# Refining a minibinder against a bacterial nucleotidyltransferase domain protein

The target is a bacterial polymerase beta nucleotidyltransferase domain-containing protein: MKNIEDLKRFLISTFPEEEIILFGSRARGDASQHSDIDVAIRGKEKLKRALAEARFVIEESRLPYKVDLVDLSQAPYLETVIEKEGVVWH

The starting design is an 82-residue minibinder: MSVLEKLKILLKKIRSANVKNKAAKRARREEFKRELRNPHKQMLAAESGGGVSESEYDELIDYFDLIVQELKRFIDDDEESQ

The two are predicted to dock like this:
Amino acid sequence: MKNIEDLKRFLISTFPEEEIILFGSRARGDASQHSDIDVAIRGKEKLKRALAEARFVIEESRLPYKVDLVDLSQAPYLETVIEKEGVVWH
Amino acid sequence: MSVLEKLKILLKKIRSANVKNKAAKRARREEFKRELRNPHKQMLAAESGGGVSESEYDELIDYFDLIVQELKRFIDDDEESQ
Repeated sequence: MKNIEDLKRFLISTFPEEEIILFGSRARGDASQHSDIDVAIRGKEKLKRALAEARFVIEESRLPYKVDLVDLSQAPYLETVIEKEGVVWH
Repeated sequence: MSVLEKLKILLKKIRSANVKNKAAKRARREEFKRELRNPHKQMLAAESGGGVSESEYDELIDYFDLIVQELKRFIDDDEESQ
């Protein structure tokens, strides 16, 4: 995994029954080449294990970006951000 | 040494690491990723082996996740020099 398209495919395969939403500067369209990739996952109550594993796979990869994976159920304050700027990946 | 103690030691090591250039960041990140591989395997074995309580495994996941998030500091990103 070495680019954002690879990341998207990986996340869809890892969270097939969950919603996957890009947010932050890349969703707004004001991202720089080096901007973080901010992704929200909305789904099951028990995502902690799956998220930890997904984060590890991303770190083991050749992806040169900081990825912030967020369990939306643990960050309800982000629902407003997701409504305004979210880009649905899944 | 327990998997949890290994994770705590590695977290402290990562947090105390200071790297100043791009090549050193990349090298340190790869080193820490290698050091994380055995504890990760032991966590997976503990989950399937059933010798660890739910709360003990939850604590393992917490520390593992903290380490993975700390590795972000070593991605090729010079916040002050961009």

The site centers on a helical stretch of the target, with basic K48 and R49 at one end and acidic E59 and E60 at the other. Between them, target A52 and F56 form a hydrophobic patch flanked by E53 and R55. A loop carrying target Y65 and K66 follows and leads into a strand at V67. The binder covers this surface with helices 2 and 3 and its C-terminal tail.

Every structure and outcome here is computed, and none is measured in an assay. Each variant is built from and compared with the working design, the best one so far.

## The central patch and its flanks

The first variant combines H40I and I61W, and is predicted to bind far more weakly. In the starting design, H40 on helix 2 hydrogen-bonds to target E53 and rests against target F56, while I61 on helix 3 lies against target K48 and R49. Isoleucine cannot make that hydrogen bond, and tryptophan may be too bulky for its place. The variant has no reliable modelled position on the target, and either swap could be responsible.

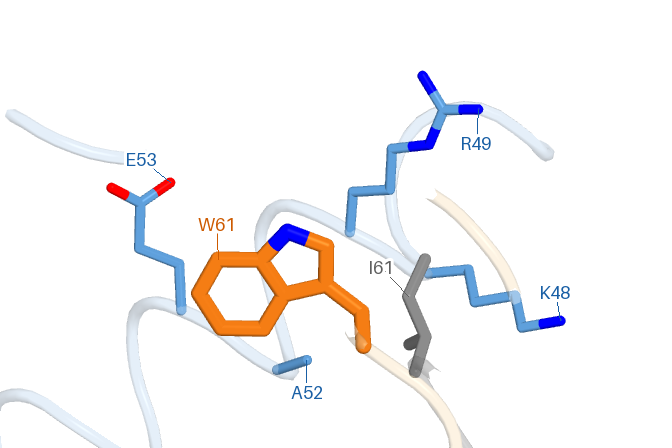
The I61W swap beside target K48, R49, A52 and E53, with the old side chain gray, the new one orange and the target's residues blue. Dashes in these pictures mark polar contacts in a single prediction; the text goes by what most predictions agree on, which may be fewer bonds.

Pairing I61L with D65Y is computed to be strongly unfavorable. Binder D65, a turn beyond I61, touches target A52 and forms a salt bridge with target R55. Tyrosine removes that charge and adds a large ring, while leucine changes the branching at position 61. The lost bridge is a plausible cause, but the complex is too uncertain to show it.

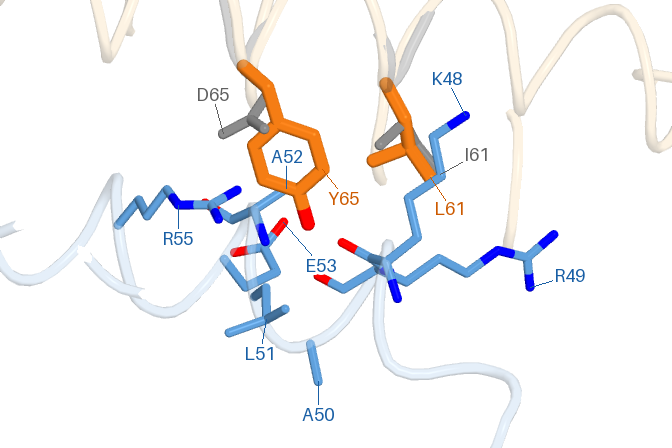
D65Y and I61L, laid onto the earlier design's pose, near target K48, R49, A52 and R55.

With H40R and I75G, the binder is less likely to bind, by the model, and its placement becomes doubtful. Arginine could in principle pair with target E53, but may fit beside target F56 less neatly than the compact histidine ring. In the tail, glycine removes the side chain that leans on target K66. The two effects cannot be separated.

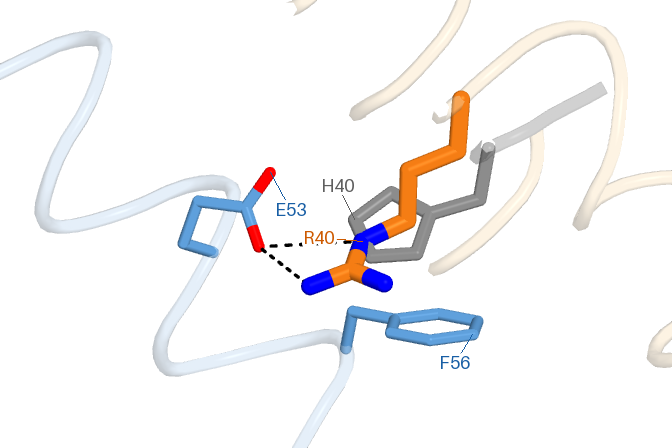
H40R with target E53 and F56.

Y57F and F64W together are predicted to impair binding severely. Both sit on helix 3, where Y57 lies against target R49 and F64 covers target A52 and F56. The swaps keep aromatic rings, yet no dependable binding arrangement emerges. The larger indole may not fit the patch, or the tyrosine hydroxyl may matter in a way its contacts do not reveal.

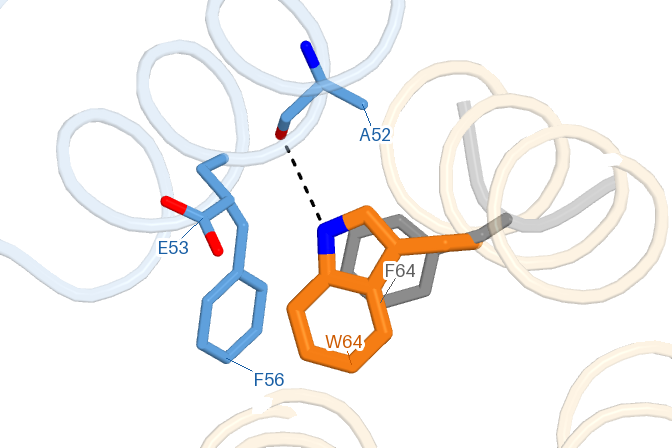
F64W with target A52, E53 and F56.

The variant carrying R29F and K72W is predicted to bind more weakly. R29, on helix 2, holds target E59 through a salt bridge and a hydrogen bond to its backbone, whereas F29 finds no lasting contact. On helix 3, K72 hydrogen-bonds to the backbone of target V67. W72 instead hydrogen-bonds to target E59 and lies against it and target Y65 and K66.

The binder also shifts: I61 gains contact with target A52, but F64 and D65 lose theirs, and K33 leaves target E60. The new contacts apparently do not repay the losses.

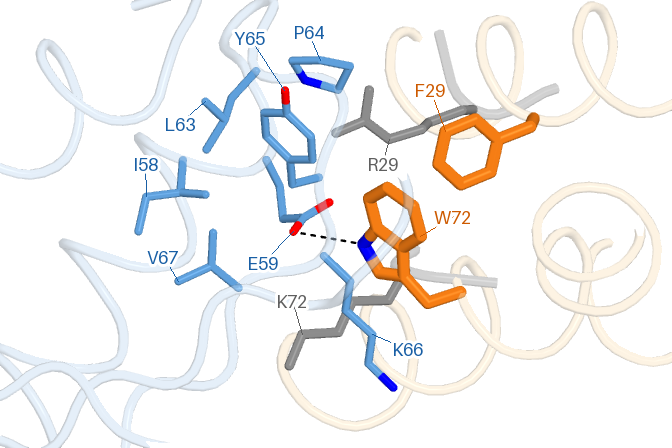
K72W and R29F with target E59, Y65, K66 and V67.

R29N alone makes the design much less likely to bind, by the model. Asparagine is short and neutral, so it cannot reproduce the salt bridge to target E59, and the binder no longer settles in a clear position. Together with the phenylalanine variant, this suggests that position 29 needs reach and positive charge.

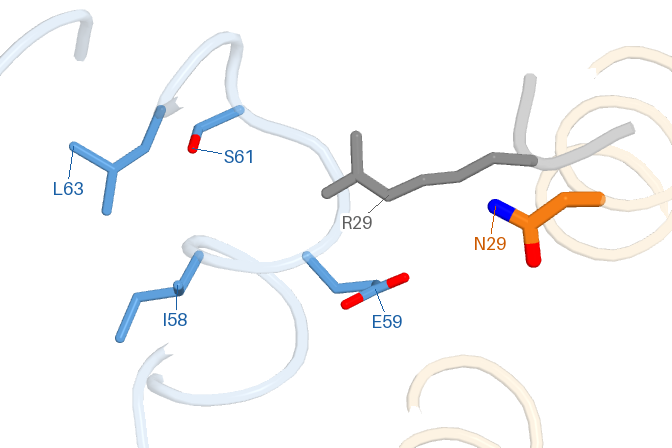
R29N with target I58, E59, S61 and L63.

E54D, which shortens an acid on helix 3 by one methylene group, is computed to be unfavorable. Neither side chain touches the target consistently, so the contacts do not explain the result. Aspartate's lower helix propensity is one possibility.

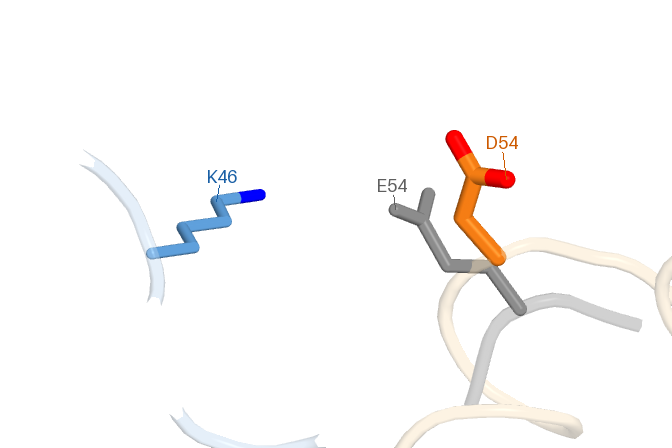
E54D with target K46.

Combining V68Y with D77E is predicted to weaken binding greatly, and leaves the complex poorly defined. V68, on helix 3, nestles among target R55, F56 and E59, while D77 in the tail forms a salt bridge with target K66. Glutamate keeps that charge, so crowding by tyrosine seems the likelier cause, although the pair does not isolate it. The starting design remains the working design.

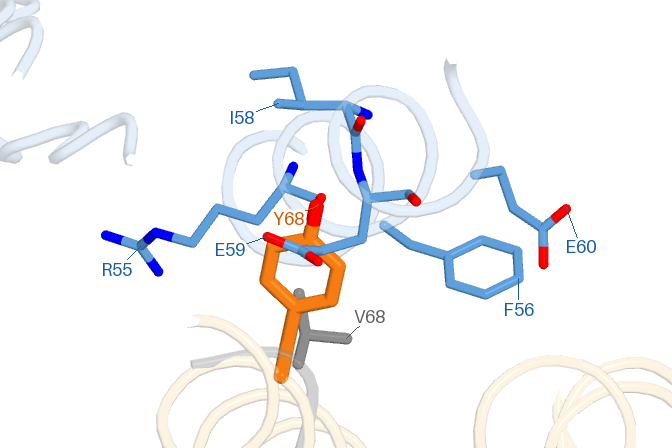
V68Y, laid onto the earlier design's pose, with target R55, F56 and E59.

## The charged ends of the site

I61V with D62T is predicted to improve binding. The smaller valine keeps isoleucine's contacts with target K48 and R49, and threonine replaces a salt bridge to target K48 with a hydrogen bond. Nearby, binder D58 moves its salt bridge from target K48 to R49 and gains a backbone hydrogen bond with target K48. Binder E54 now pairs with target R49 too.

The gain may come from this rearranged network, though neither swap can take the credit alone. Both enter the working design.

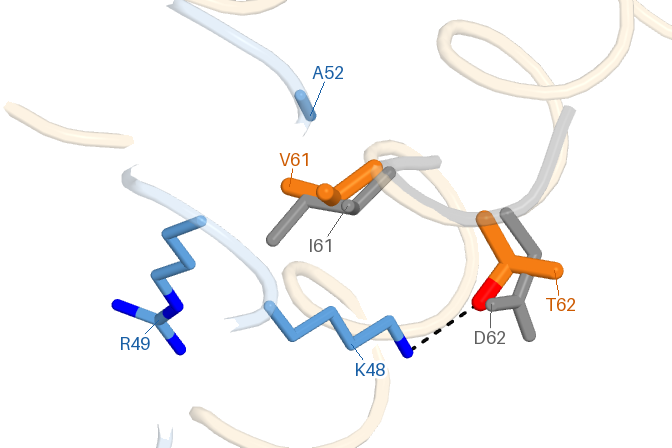
I61V and D62T with target K48, R49 and A52.

The single swap K33R, on helix 2, gives a design predicted to bind more tightly. Lysine hydrogen-bonds to the backbone of target E59 and touches target E60. Arginine keeps the hydrogen bond and adds a salt bridge to target E59, probably because its broad guanidinium group can serve backbone and side chain at once. R33 is carried forward.

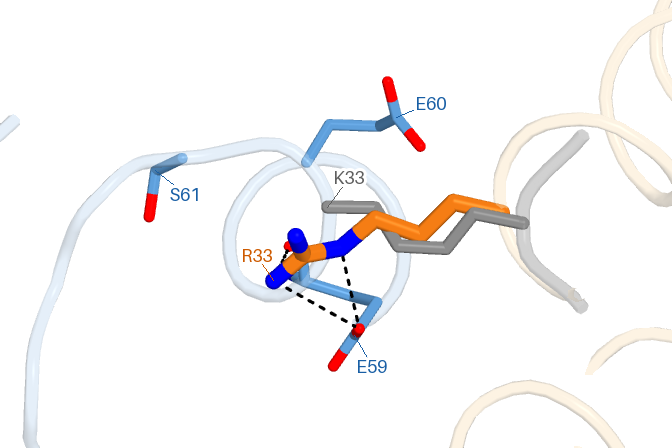
K33R with target E59, E60 and S61.

E80D leaves predicted binding essentially unchanged. In the tail, E80 only grazes target K66, and D80 has no persistent partner, so little appears to be at stake. The working design keeps E80.

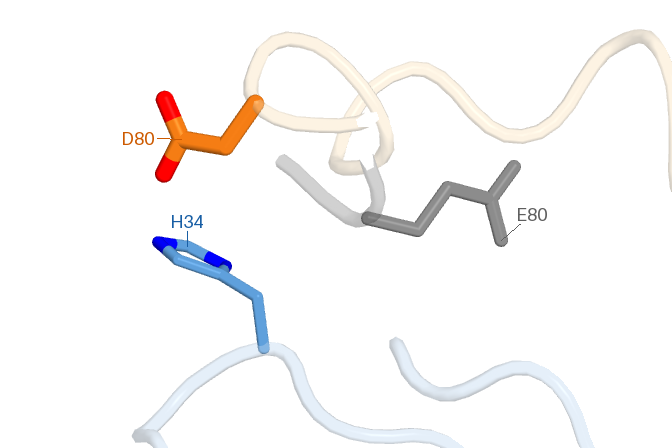
E80D near target H34, with the old binder laid onto the new pose.

E54A plus D58K is computed to be highly unfavorable. Both acids form salt bridges with target R49 in the working design. Alanine deletes one charge, and lysine reverses the other beside target K48 and R49. Lost attraction and added repulsion are a reasonable inference, although the variant cannot be placed with any certainty.

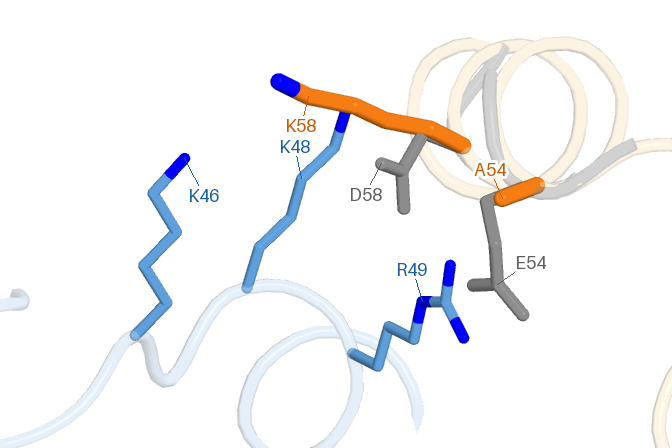
D58K and E54A, laid onto the earlier design's pose, with target K46, K48 and R49.

A variant joining R29N to V68T is far less likely to bind, by the model, and has no well-defined bound position. It gives up R29's salt bridge to target E59, and puts a hydroxyl where valine meets target R55 and F56. Since R29N was very costly alone in the starting design, this says little about threonine itself.

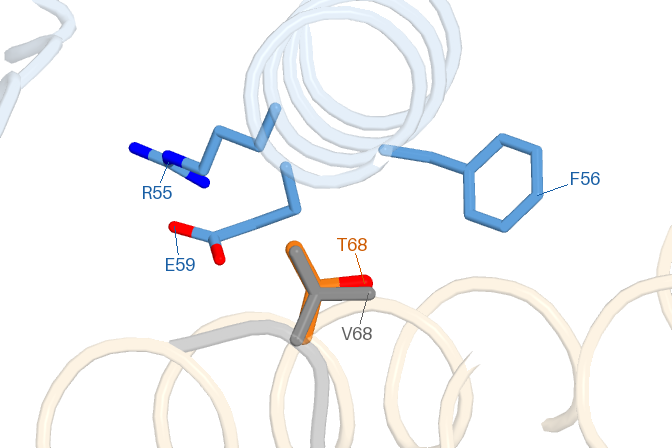
V68T with target R55, F56 and E59.

Lengthening two acids, with D58E and D77E, is predicted to impair binding. E58 forms a salt bridge with target K48, replacing D58's bridge to target R49 and its backbone hydrogen bond with target K48. Binder E47 takes over from E54 as a partner of target R49, and binder L36 loses target F56. In the tail, D77 has no regular partner by this stage, and E77 merely brushes target K66. The pattern suggests that length matters at position 58 as well as charge.

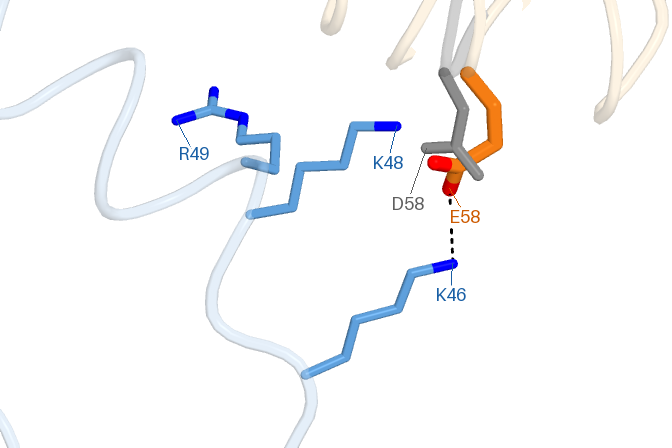
D58E with target K46, K48 and R49.

## The middle of the site and the binder's tail

H40R with E80S is predicted to bind much more weakly, and its modelled geometry is unreliable. H40 hydrogen-bonds to target E53 and contacts target F56, whereas E80 hardly reaches target K66. Both variants containing H40R fare poorly, which points toward a preference for histidine, though the swap is never tested alone.

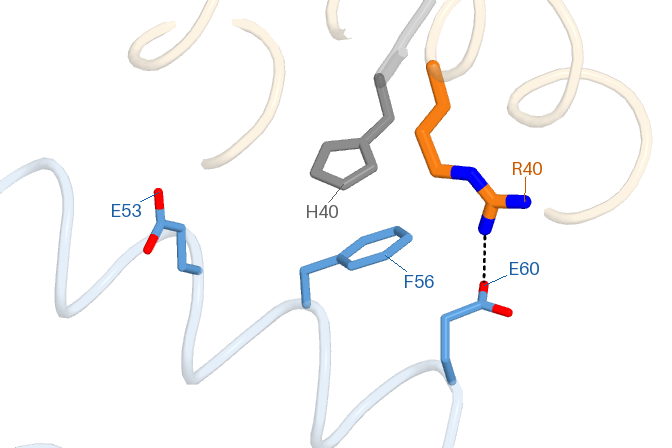
H40R with target E53, F56 and E60.

Q69R and I75K together are computed to be about neutral. K75 exchanges isoleucine's contact with target K66 for one with target Y65, and hydrogen-bonds to the backbone of target L63 and Y65. On helix 3, R69 touches target R55 as glutamine does, but brings like charges together.

Elsewhere, binder R29 gains a hydrogen bond to the backbone of target E59, R33 leaves that residue for a salt bridge with target E60, and L36 loses target F56. Gains and losses may cancel, and the pair is not adopted.

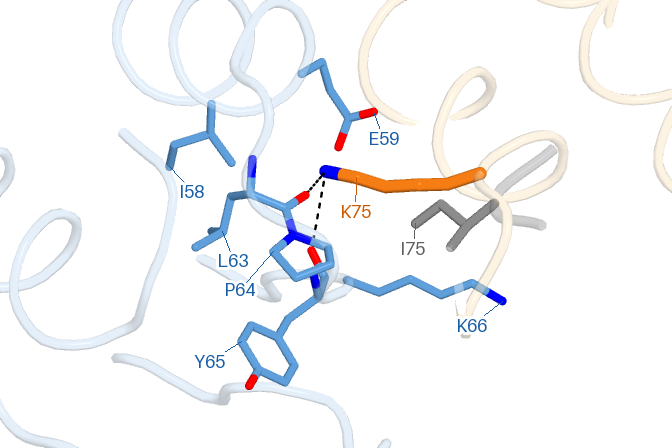
I75K with target E59, L63, Y65 and K66.

D65Y, now accompanied by E80N, makes binding far less likely, by the model. The acid that pairs with target R55 beside A52 is again lost, and no convincing complex results. E80 has only a glancing contact with target K66, so the tyrosine, common to two large setbacks, is the stronger suspect.

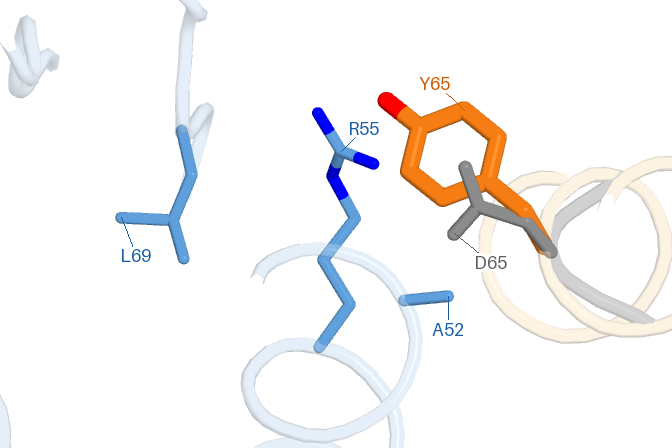
D65Y, laid onto the earlier design's pose, with target A52, R55 and L69.

A46L combined with I75K is computed to be favorable. K75 keeps isoleucine's contact with target K66, lies against target Y65, hydrogen-bonds to that residue's backbone and forms a salt bridge with target E59. Binder R29 gains a hydrogen bond to the backbone of target E59. Binder R33 gives up its salt bridge there, but now touches target E60 and hydrogen-bonds to its backbone.

Position 46, on helix 2, makes no sustained target contact as alanine or leucine. Lysine thus offers the visible explanation, and Q69R may have masked its benefit earlier, but an indirect contribution from leucine remains possible. Both swaps are kept.

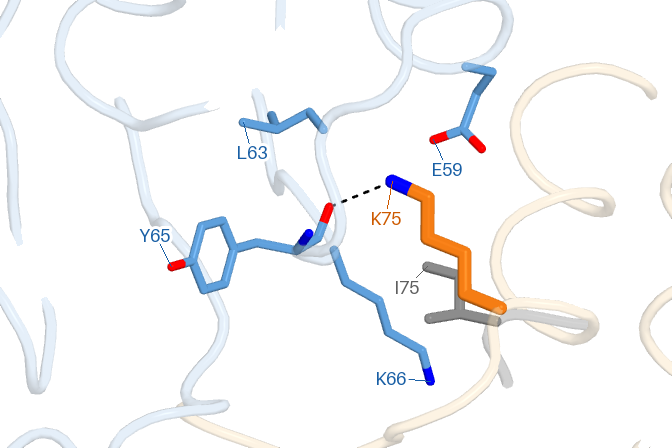
I75K with target E59, L63, Y65 and K66.

## The whole interface

The best design carries K33R, A46L, I61V, D62T and I75K. It has a confidently modelled interface and is predicted to bind far more tightly than the starting design.

Its sequence is: MSVLEKLKILLKKIRSANVKNKAAKRARREEFRRELRNPHKQMLALESGGGVSESEYDELVTYFDLIVQELKRFKDDDEESQ

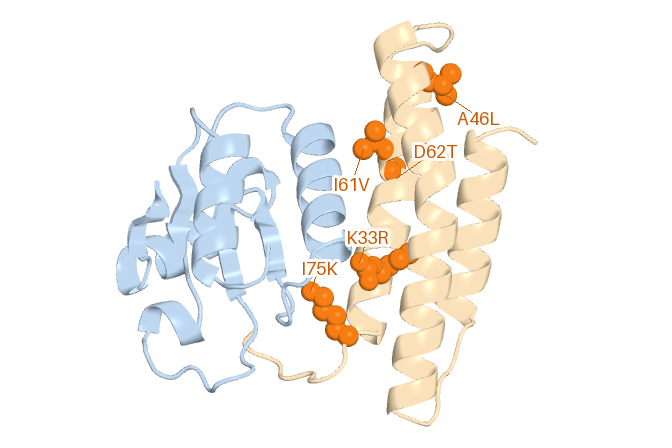
The final complex, with the target pale blue, the binder pale orange and the side chains that differ from the start as orange spheres.

The predictions favor a binder whose charges complement both ends of the site. Target E59 and E60 are best met by long basic side chains, here R29, R33, R37 and K75, with single swaps supporting arginine at 29 and 33. Binder K72 and K75 also hydrogen-bond to the backbone of the adjoining target strand and loop. Target K48 and R49 are matched by the acids E54 and D58, with Y57 and the compact V61 and T62 alongside.

In the middle, the favored design keeps hydrophobic L36, F64 and V68 around target F56, H40 bonded to target E53, and acidic D65 against target R55. The predictions argue against shortening R29 or E54. On the evidence of paired swaps, they also discourage larger aromatic side chains at 61, 64, 65 or 68, replacing H40, and changing the length or charge of D58.